Student: The target is a PilZ domain-containing protein from Betaproteobacteria: MRERRRNHRFNLQGKVLLELGGQRFEFPAADISVSGVGVMLDVAVLGAKPSGAVGICTIESPDLACPVEAYVSVMRIRRVGHQHLVGLRFESISDEQLQVIQAYESLLRARSAKRAAGPVSST

The starting binder is: NEEERKWELVEEFVRIKHRLFDYLDEREEESEDEEVFEEAEEIRRIARRFASRFEEERDNLEAFERIVEEFEGFYERVRQ

A model of the two together, with the target as the first chain:
């Protein structure tokens, strides 16, 4: 199996406002990357055939410098207990909003490197 | 109506983007030439600029029409 391009996903606290098929929803955010956002939901609320559907989302989080708006498509649906983890792929996102996500990723990488750098080099 | 037309244009934009990226992925899969990979990345950068403009103009139906038309023309040029 050919390995896909990896987009590391980072945990995200917040909510995703999703407009799909003329209906509006609000779900807890699960994770985010430069390519998409994951949400926890009961997939039944999305109606029939949610995979491949195109919508628009607004991602609101205290961890992001500002809300992120993007056109998305419903991609991977994976069962997690009584809910589903649904991947929303960014189909159209501005460079400015993509930079908001990249800044969050850089902050998290910096935090991880700081915690991991406790031992000092002996040389 | 305007809302329905807007969503038609969003779906068309996404369709063009998917066809373009599928084409680029196919070219890269069949090649070991670094120039092919570099060209594909340049094309992806241009497509990302189209996507950025599209999101920035999301309340402007006339802009949507122009951007989709331009993006389709770009795709056709890449394919020739």
């Amino acid at each position: 199996m050919r390995e896909r391009r990896r987009n590391h996903r980072f945990n995200l606290q917040g909510k995703v406002l999703l407009e799909l098929g003329g209906q509006r929803f609000e779900f807890p955010a699960a994770d985010i990357s430069v390519s998409g956002v994951g949400v926890m939901l009961d997939v039944a609320v999305l109606g029939a055939k949610p995979s491949g559907a195109v919508g628009i989302c607004t991602i609101e989080s205290p961890d992001l410098a500002c809300p992120v708006e993007a056109y998305v498509s419903v991609m991977r649906i994976r069962r997690v207990g009584h809910q589903h983890l649904v991947g929303l792929r960014f189909e159209s996102i501005s460079d400015e909003q993509l930079q908001v996500i990249q800044a969050y990723e850089s902050l998290l990488r910096a935090r991880s490197a700081k915690r991991a750098a406790g031992p000092v080099s002996s040389t | 109506n305007e809302e329905e037309r807007k969503w038609e244009l969003v779906e068309e934009f996404v369709r063009i983007k998917h066809r373009l990226f599928d084409y680029l992925d196919e070219r890269e899969e069949e090649s070991e030439d670094e120039e092919v990979f570099e060209e594909a990345e340049e094309i992806r950068r241009i497509a990302r600029r189209f996507a950025s403009r599209f999101e920035e103009e999301r309340d402007n139906l006339e802009a949507f029409e122009r951007i989709v038309e331009e993006f389709e023309g770009f795709y056709e040029r890449v394919r020739q």

All structures and binding effects here are predictions from computer-modelled interfaces, not measurements.

The first step is F37Y, in the binder's second helix, where F37 has no lasting contact with the target. Would the binder be expected to bind better or worse?

Tutor: Neither, it should be similar. Y37 rests against target R2, apparently to little effect. The starting design remains the template, the best design so far, on which each step builds.

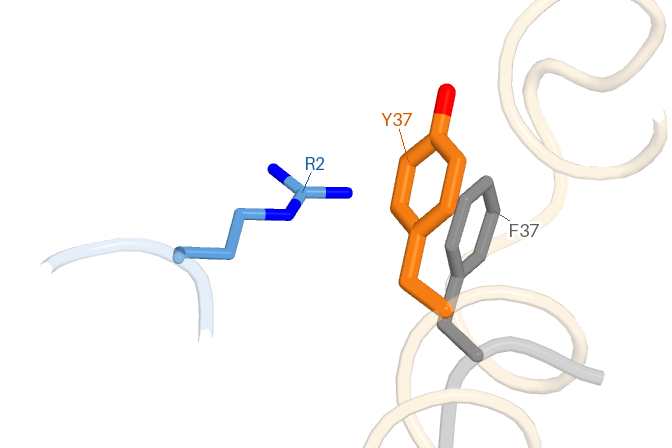
F37Y beside target R2, with the old side chain gray, the new one orange and the target's residue blue. Only one of the repeated predictions is pictured each time, with dashes for its possible hydrogen bonds; the text goes by what most predictions agree on, which may be fewer bonds.

Student: Binder E72, in the third helix, also lacks a steady contact. Is the E72R variant predicted to bind worse than the template?

Tutor: Yes, worse, so it is dropped. The variant cannot be placed reliably on the target, and the contacts don't explain why.

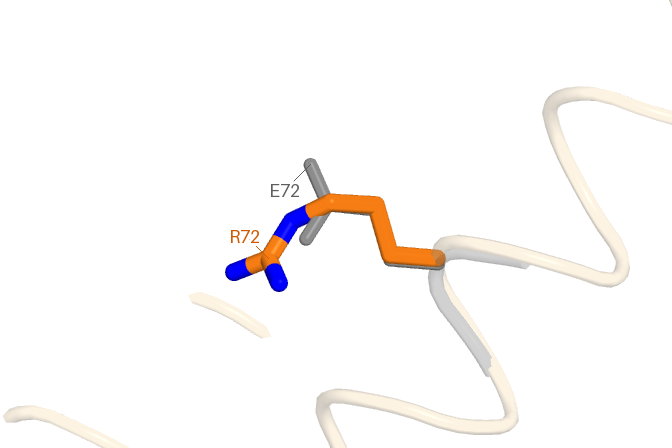
E72R laid onto the template's pose, with no target residue close enough to draw.

Student: Binder K6 has no regular partner, V14 touches target E91, and the binder's loop residue R58 lies against target I56 and Y71 while salt-bridging E69. How does K6Q/V14I/R58P affect recognition?

Tutor: Predicted recognition suffers, and no dependable binding pose emerges. Proline cannot keep that salt bridge and may distort the loop, but any of the three mutations could contribute.

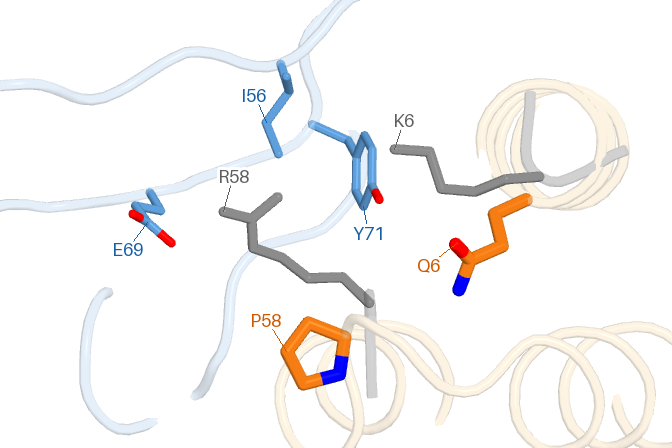
R58P and K6Q laid onto the template's pose, with target I56, E69 and Y71.

Student: K6M/R58L/F64L changes two of those positions plus binder F64, which touches target Y71. Is this a weaker or stronger partner?

Tutor: Weaker in the prediction, again with an uncertain pose. The leucines may cover Y71 less well, though no mutation is isolated. The template stays.

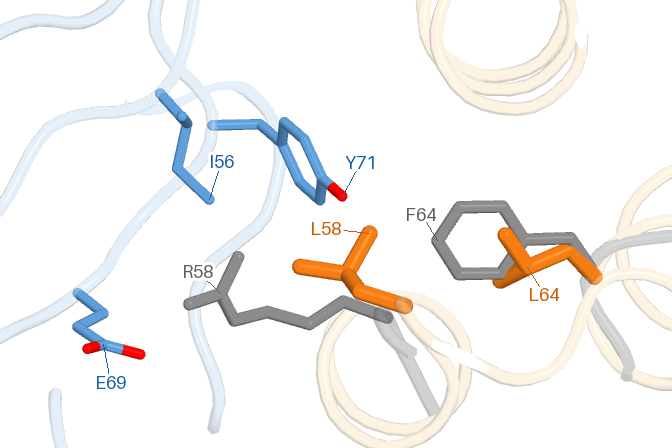
R58L and F64L laid onto the template's pose, near target I56, E69 and Y71.

Student: F21, in the binder's first helix, makes no consistent contact. Is binding preserved in F21E?

Tutor: Preserved and improved, by prediction, so this becomes the template. E21 forms a salt bridge with target R89, while binder H18 loses its contacts with that arginine. The gain probably comes from replacing an idle hydrophobic ring with a complementary charge.

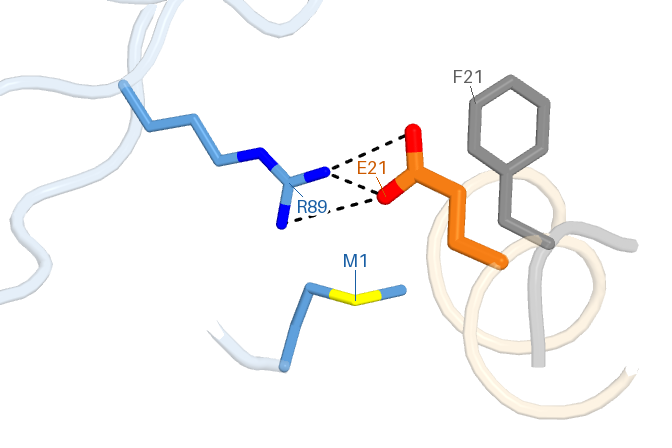
F21E with target M1 and R89.

Student: Binder R48 hydrogen-bonds to the backbone of target I93 and salt-bridges D95; binder F37 and R49 have no steady partners. How does F37Y/R48Q/R49K rank against the template?

Tutor: The variant is predicted to bind more strongly, and all three mutations carry forward. Q48 keeps the I93 bond, hydrogen-bonds to D95 and lies against target L98, while Y37 and K49 make no lasting contact. A neutral amide may suit this partly polar, partly hydrophobic patch, but the credit cannot be assigned to one mutation.

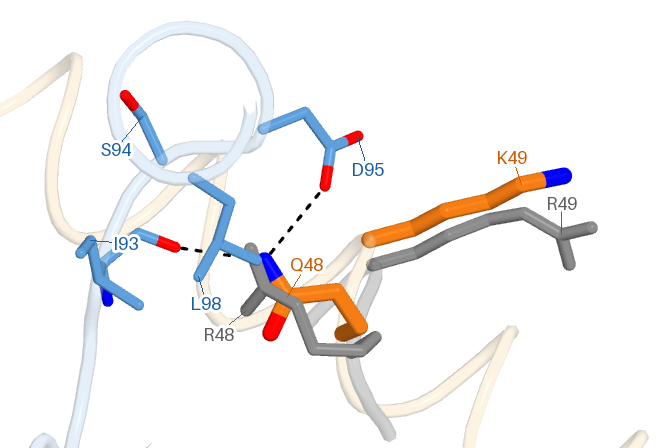
R48Q and R49K with target I93, S94, D95 and L98.

Student: Binder V14 now sits against target V54 and E91, binder R44 has no stable contact, and binder E56 grazes target S94. Would binding be better or worse after V14I/R44K/E56F?

Tutor: Worse, the prediction suggests. I14 keeps the same partners, and neither K44 nor F56 engages the target. Binder H18 and A51 lose their packing against target E91 and S92, respectively, although binder E55 gains contacts. The interface may shift unfavorably, but the responsible mutation is unclear.

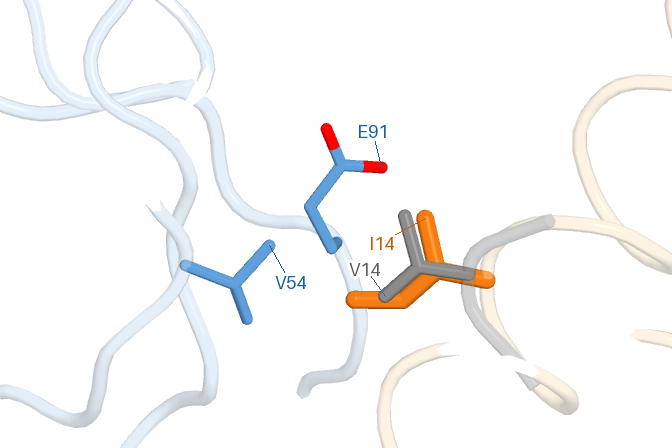
V14I with target V54 and E91.

Student: Binder F13 only brushes target E91 and S92. Can you help me understand the effect of F13W on recognition?

Tutor: Predicted recognition looks essentially the same, so F13 stays. W13 hydrogen-bonds to the E91 backbone, but packing lost against target S92 and S94 may offset that.

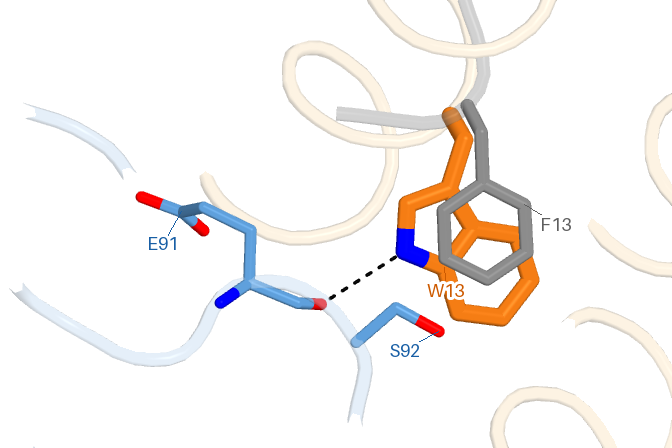
F13W with target E91 and S92.

Student: Binder A51 nestles against target S92 and forms a backbone hydrogen bond with it. Is A51L a weaker or stronger partner?

Tutor: Far weaker, as modelled, and without a reliable pose. The second helix probably approaches the target too closely here to leave room for leucine.

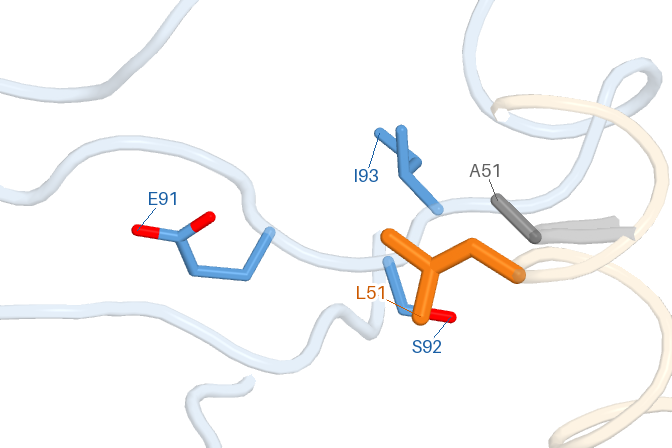
A51L laid onto the template's pose, with target E91, S92 and I93.

Student: Binder R58 currently touches target I56 and salt-bridges E69. Is binding preserved in R58Y?

Tutor: No, predicted binding is greatly reduced. Y58 finds no steady partner, and binder F64 loses contact with target Y71. A rigid ring may fit this loop poorly where a flexible, charged arginine does well.

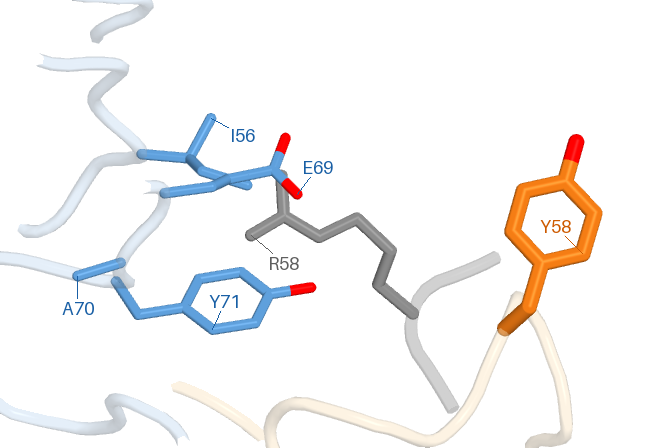
R58Y with target I56, E69, A70 and Y71.

Student: Binder E55 touches target I93 and sits near the similarly charged target E69. Which binds more strongly, E55W or the template?

Tutor: The variant is predicted to be far stronger and becomes the template. W55 spreads across target I56, E69, A70, Y71 and I93, with a backbone hydrogen bond to S92. Covering this largely hydrophobic patch and removing the repulsion probably outweigh the losses, which include the salt bridge from binder R58 to E69.

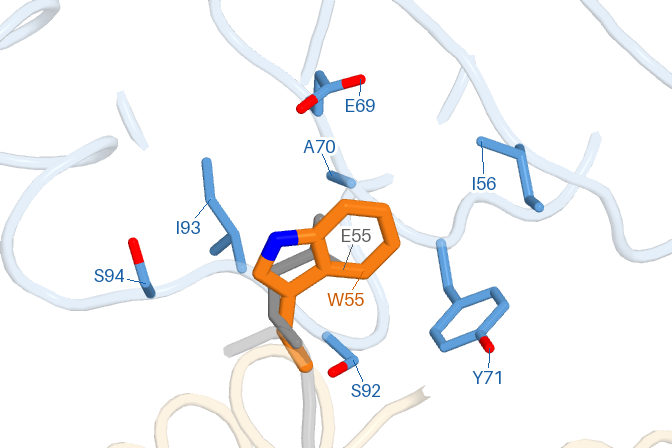
E55W with target I56, E69, A70, Y71, S92 and I93.

Student: In this template, binder R58 lies against target Y71. Is R58Y worse at binding in this setting?

Tutor: Yes, far worse by prediction, so R58 stays. Y58 hardly reaches Y71. Since the salt bridge is already absent, its loss cannot be the explanation here; arginine's shape or charge seems to matter beyond that one pairing.

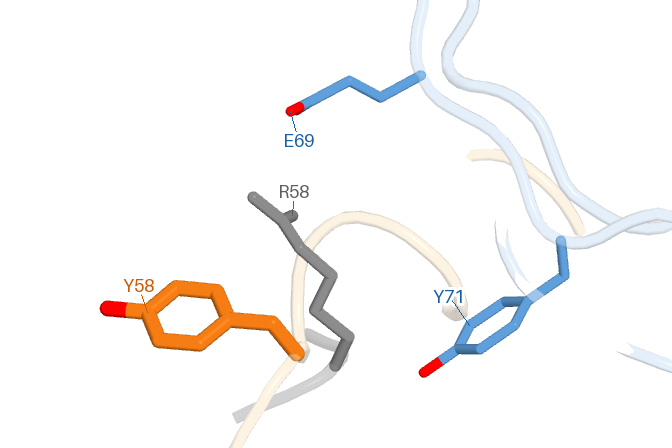
R58Y with target E69 and Y71.

Student: Binder Y37 just skims target M1. Would binding be better or worse after Y37L?

Tutor: Neither, it is expected to be similar, and Y37 remains. L37 has no lasting contact, which suggests this position contributes little.

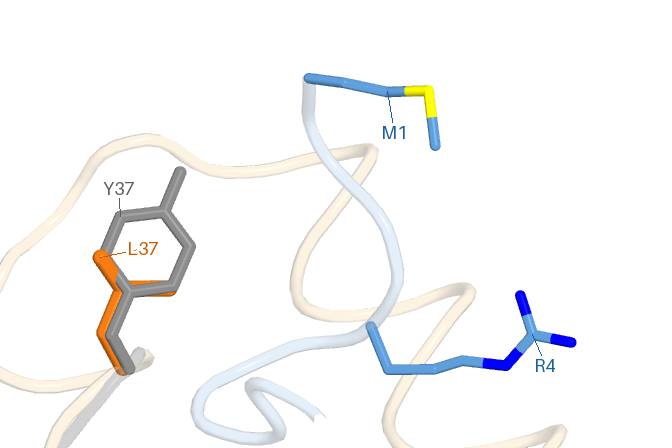
Y37L with target M1 and R4.

Student: Binder K17 touches and salt-bridges target E91 and hydrogen-bonds to the F90 backbone, but sits near the target's positive R89. Is K17Q worse at binding than the template?

Tutor: No, it is computed to be equivalent, and K17 stays. Q17 hydrogen-bonds to the E91 backbone. Relief from repulsion may balance the lost salt bridge.

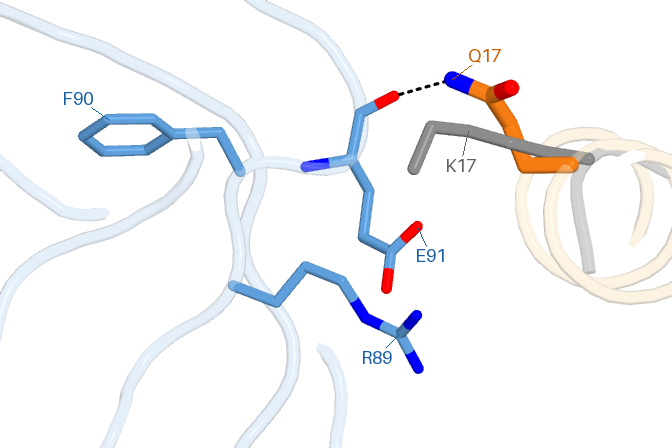
K17Q with target R89, F90 and E91.

Student: Binder R44 has no regular partner on the target. What does R44Y do to recognition?

Tutor: Modelled recognition is essentially unchanged, so the template stands. Y44 is no more engaged, and a new salt bridge between binder E41 and target R6 brings no evident benefit.

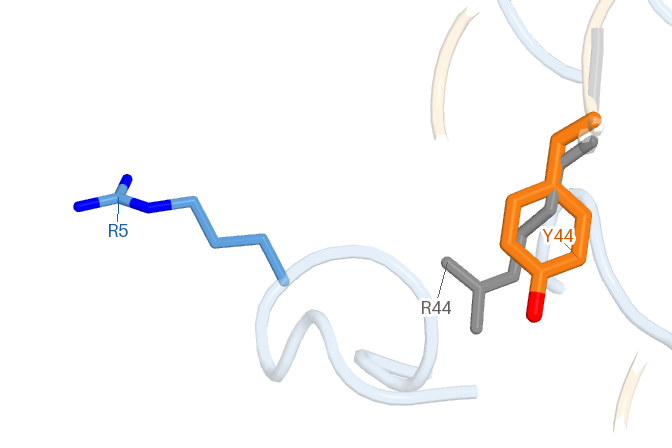
R44Y with target R5.

Student: K17R/A51K/W55H changes the binder's lysine at target E91, its alanine at S92 and its tryptophan on the patch around Y71. Is this a weaker or stronger partner?

Tutor: Much weaker, according to the prediction. R17 keeps the salt bridge and K51 the backbone bond. H55 contacts target E69, S92 and I93 but not I56, A70 or Y71, and binder F54 also leaves Y71. Lost hydrophobic coverage is a plausible cause, as is crowding at position 51; this step cannot separate them.

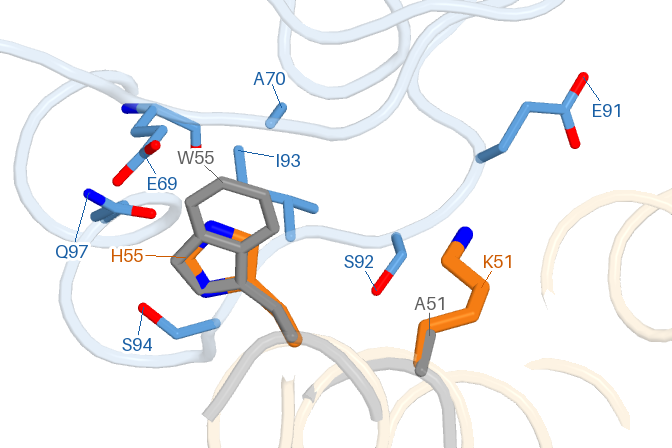
W55H and A51K with target E69, A70, S92 and I93 among the surrounding residues.

Student: Binder F13 lightly touches target E91 and S92, binder V14 rests against V54 and E91, and binder D25 has no steady contact. Is binding preserved in F13S/V14R/D25Y?

Tutor: No, predicted binding falls sharply, with no trustworthy pose. Arginine may not fit valine's space, and losing F13 might loosen the binder's own fold, but neither effect is isolated.

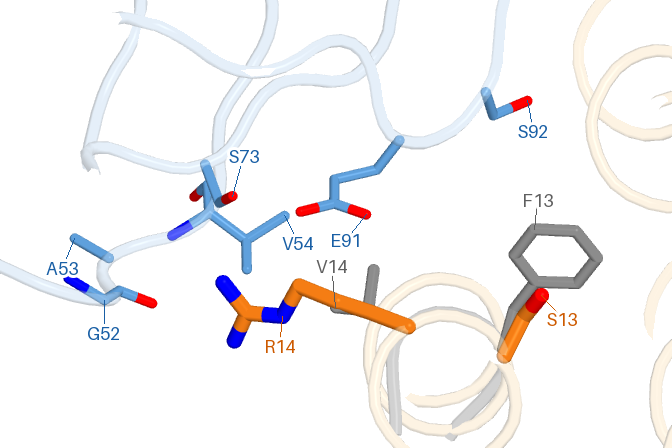
V14R and F13S laid onto the template's pose, with target residues including V54, E91 and S92.

Student: Binder E56 lies near another negative residue, target E96. How does E56M rank against the template?

Tutor: They look equivalent in predicted binding. M56 removes the like-charge pairing and touches target S94, but apparently neither matters much, so E56 stays.

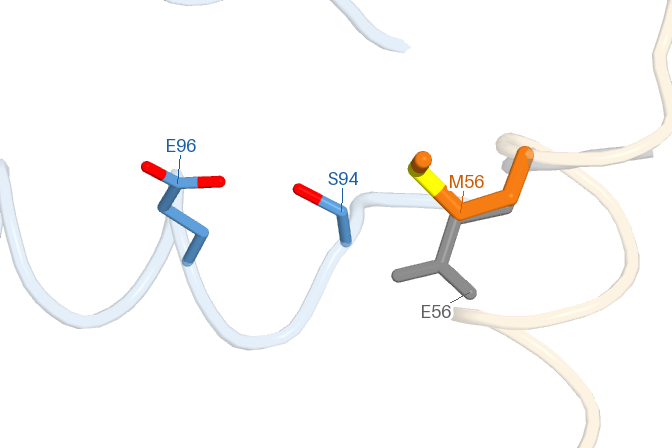
E56M with target S94 and E96.

Student: Which design comes out best overall?

Tutor: The one carrying F21E/F37Y/R48Q/R49K/E55W, predicted to bind far better than the start, with a confidently modelled interface: NEEERKWELVEEFVRIKHRLEDYLDEREEESEDEEVYEEAEEIRRIAQKFASRFWEERDNLEAFERIVEEFEGFYERVRQ

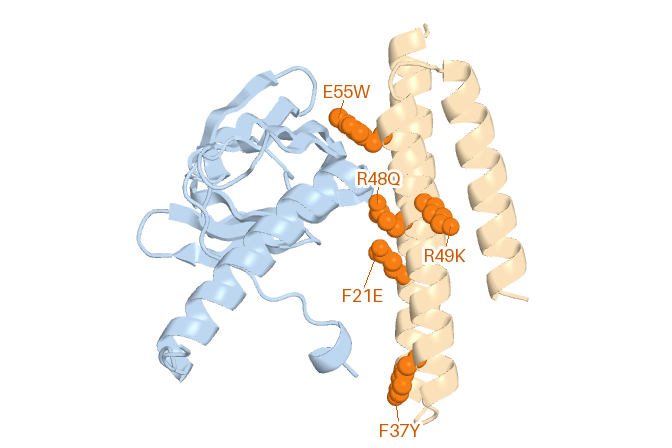
The whole final complex, with the target pale blue, the binder pale orange and side chains that differ from the start as orange spheres.

Student: What does this target want from a binder?

Tutor: Above all, the predictions favor a large aromatic side chain, tryptophan, at binder position 55, covering target I56, A70, Y71 and I93. Binder W7, V10, F54, R58 and F64 also gather around Y71, though the first three are never varied.

Around that core, they favor matched polar groups: an acid at binder position 21 for target R89, and hydrogen-bond donors at 17 and 18 for target E91, with lysine or glutamine serving at 17. Binder Q48 and S52 meet the target stretch from I93 to L98, although Q48's benefit appears only alongside other mutations.

They also favor keeping A51 small and, less certainly, keeping V14. They disfavor tyrosine in place of R58 and an acid at 55 beside target E69, while the single mutations tried at binder positions 13, 37, 44 and 56 make little difference.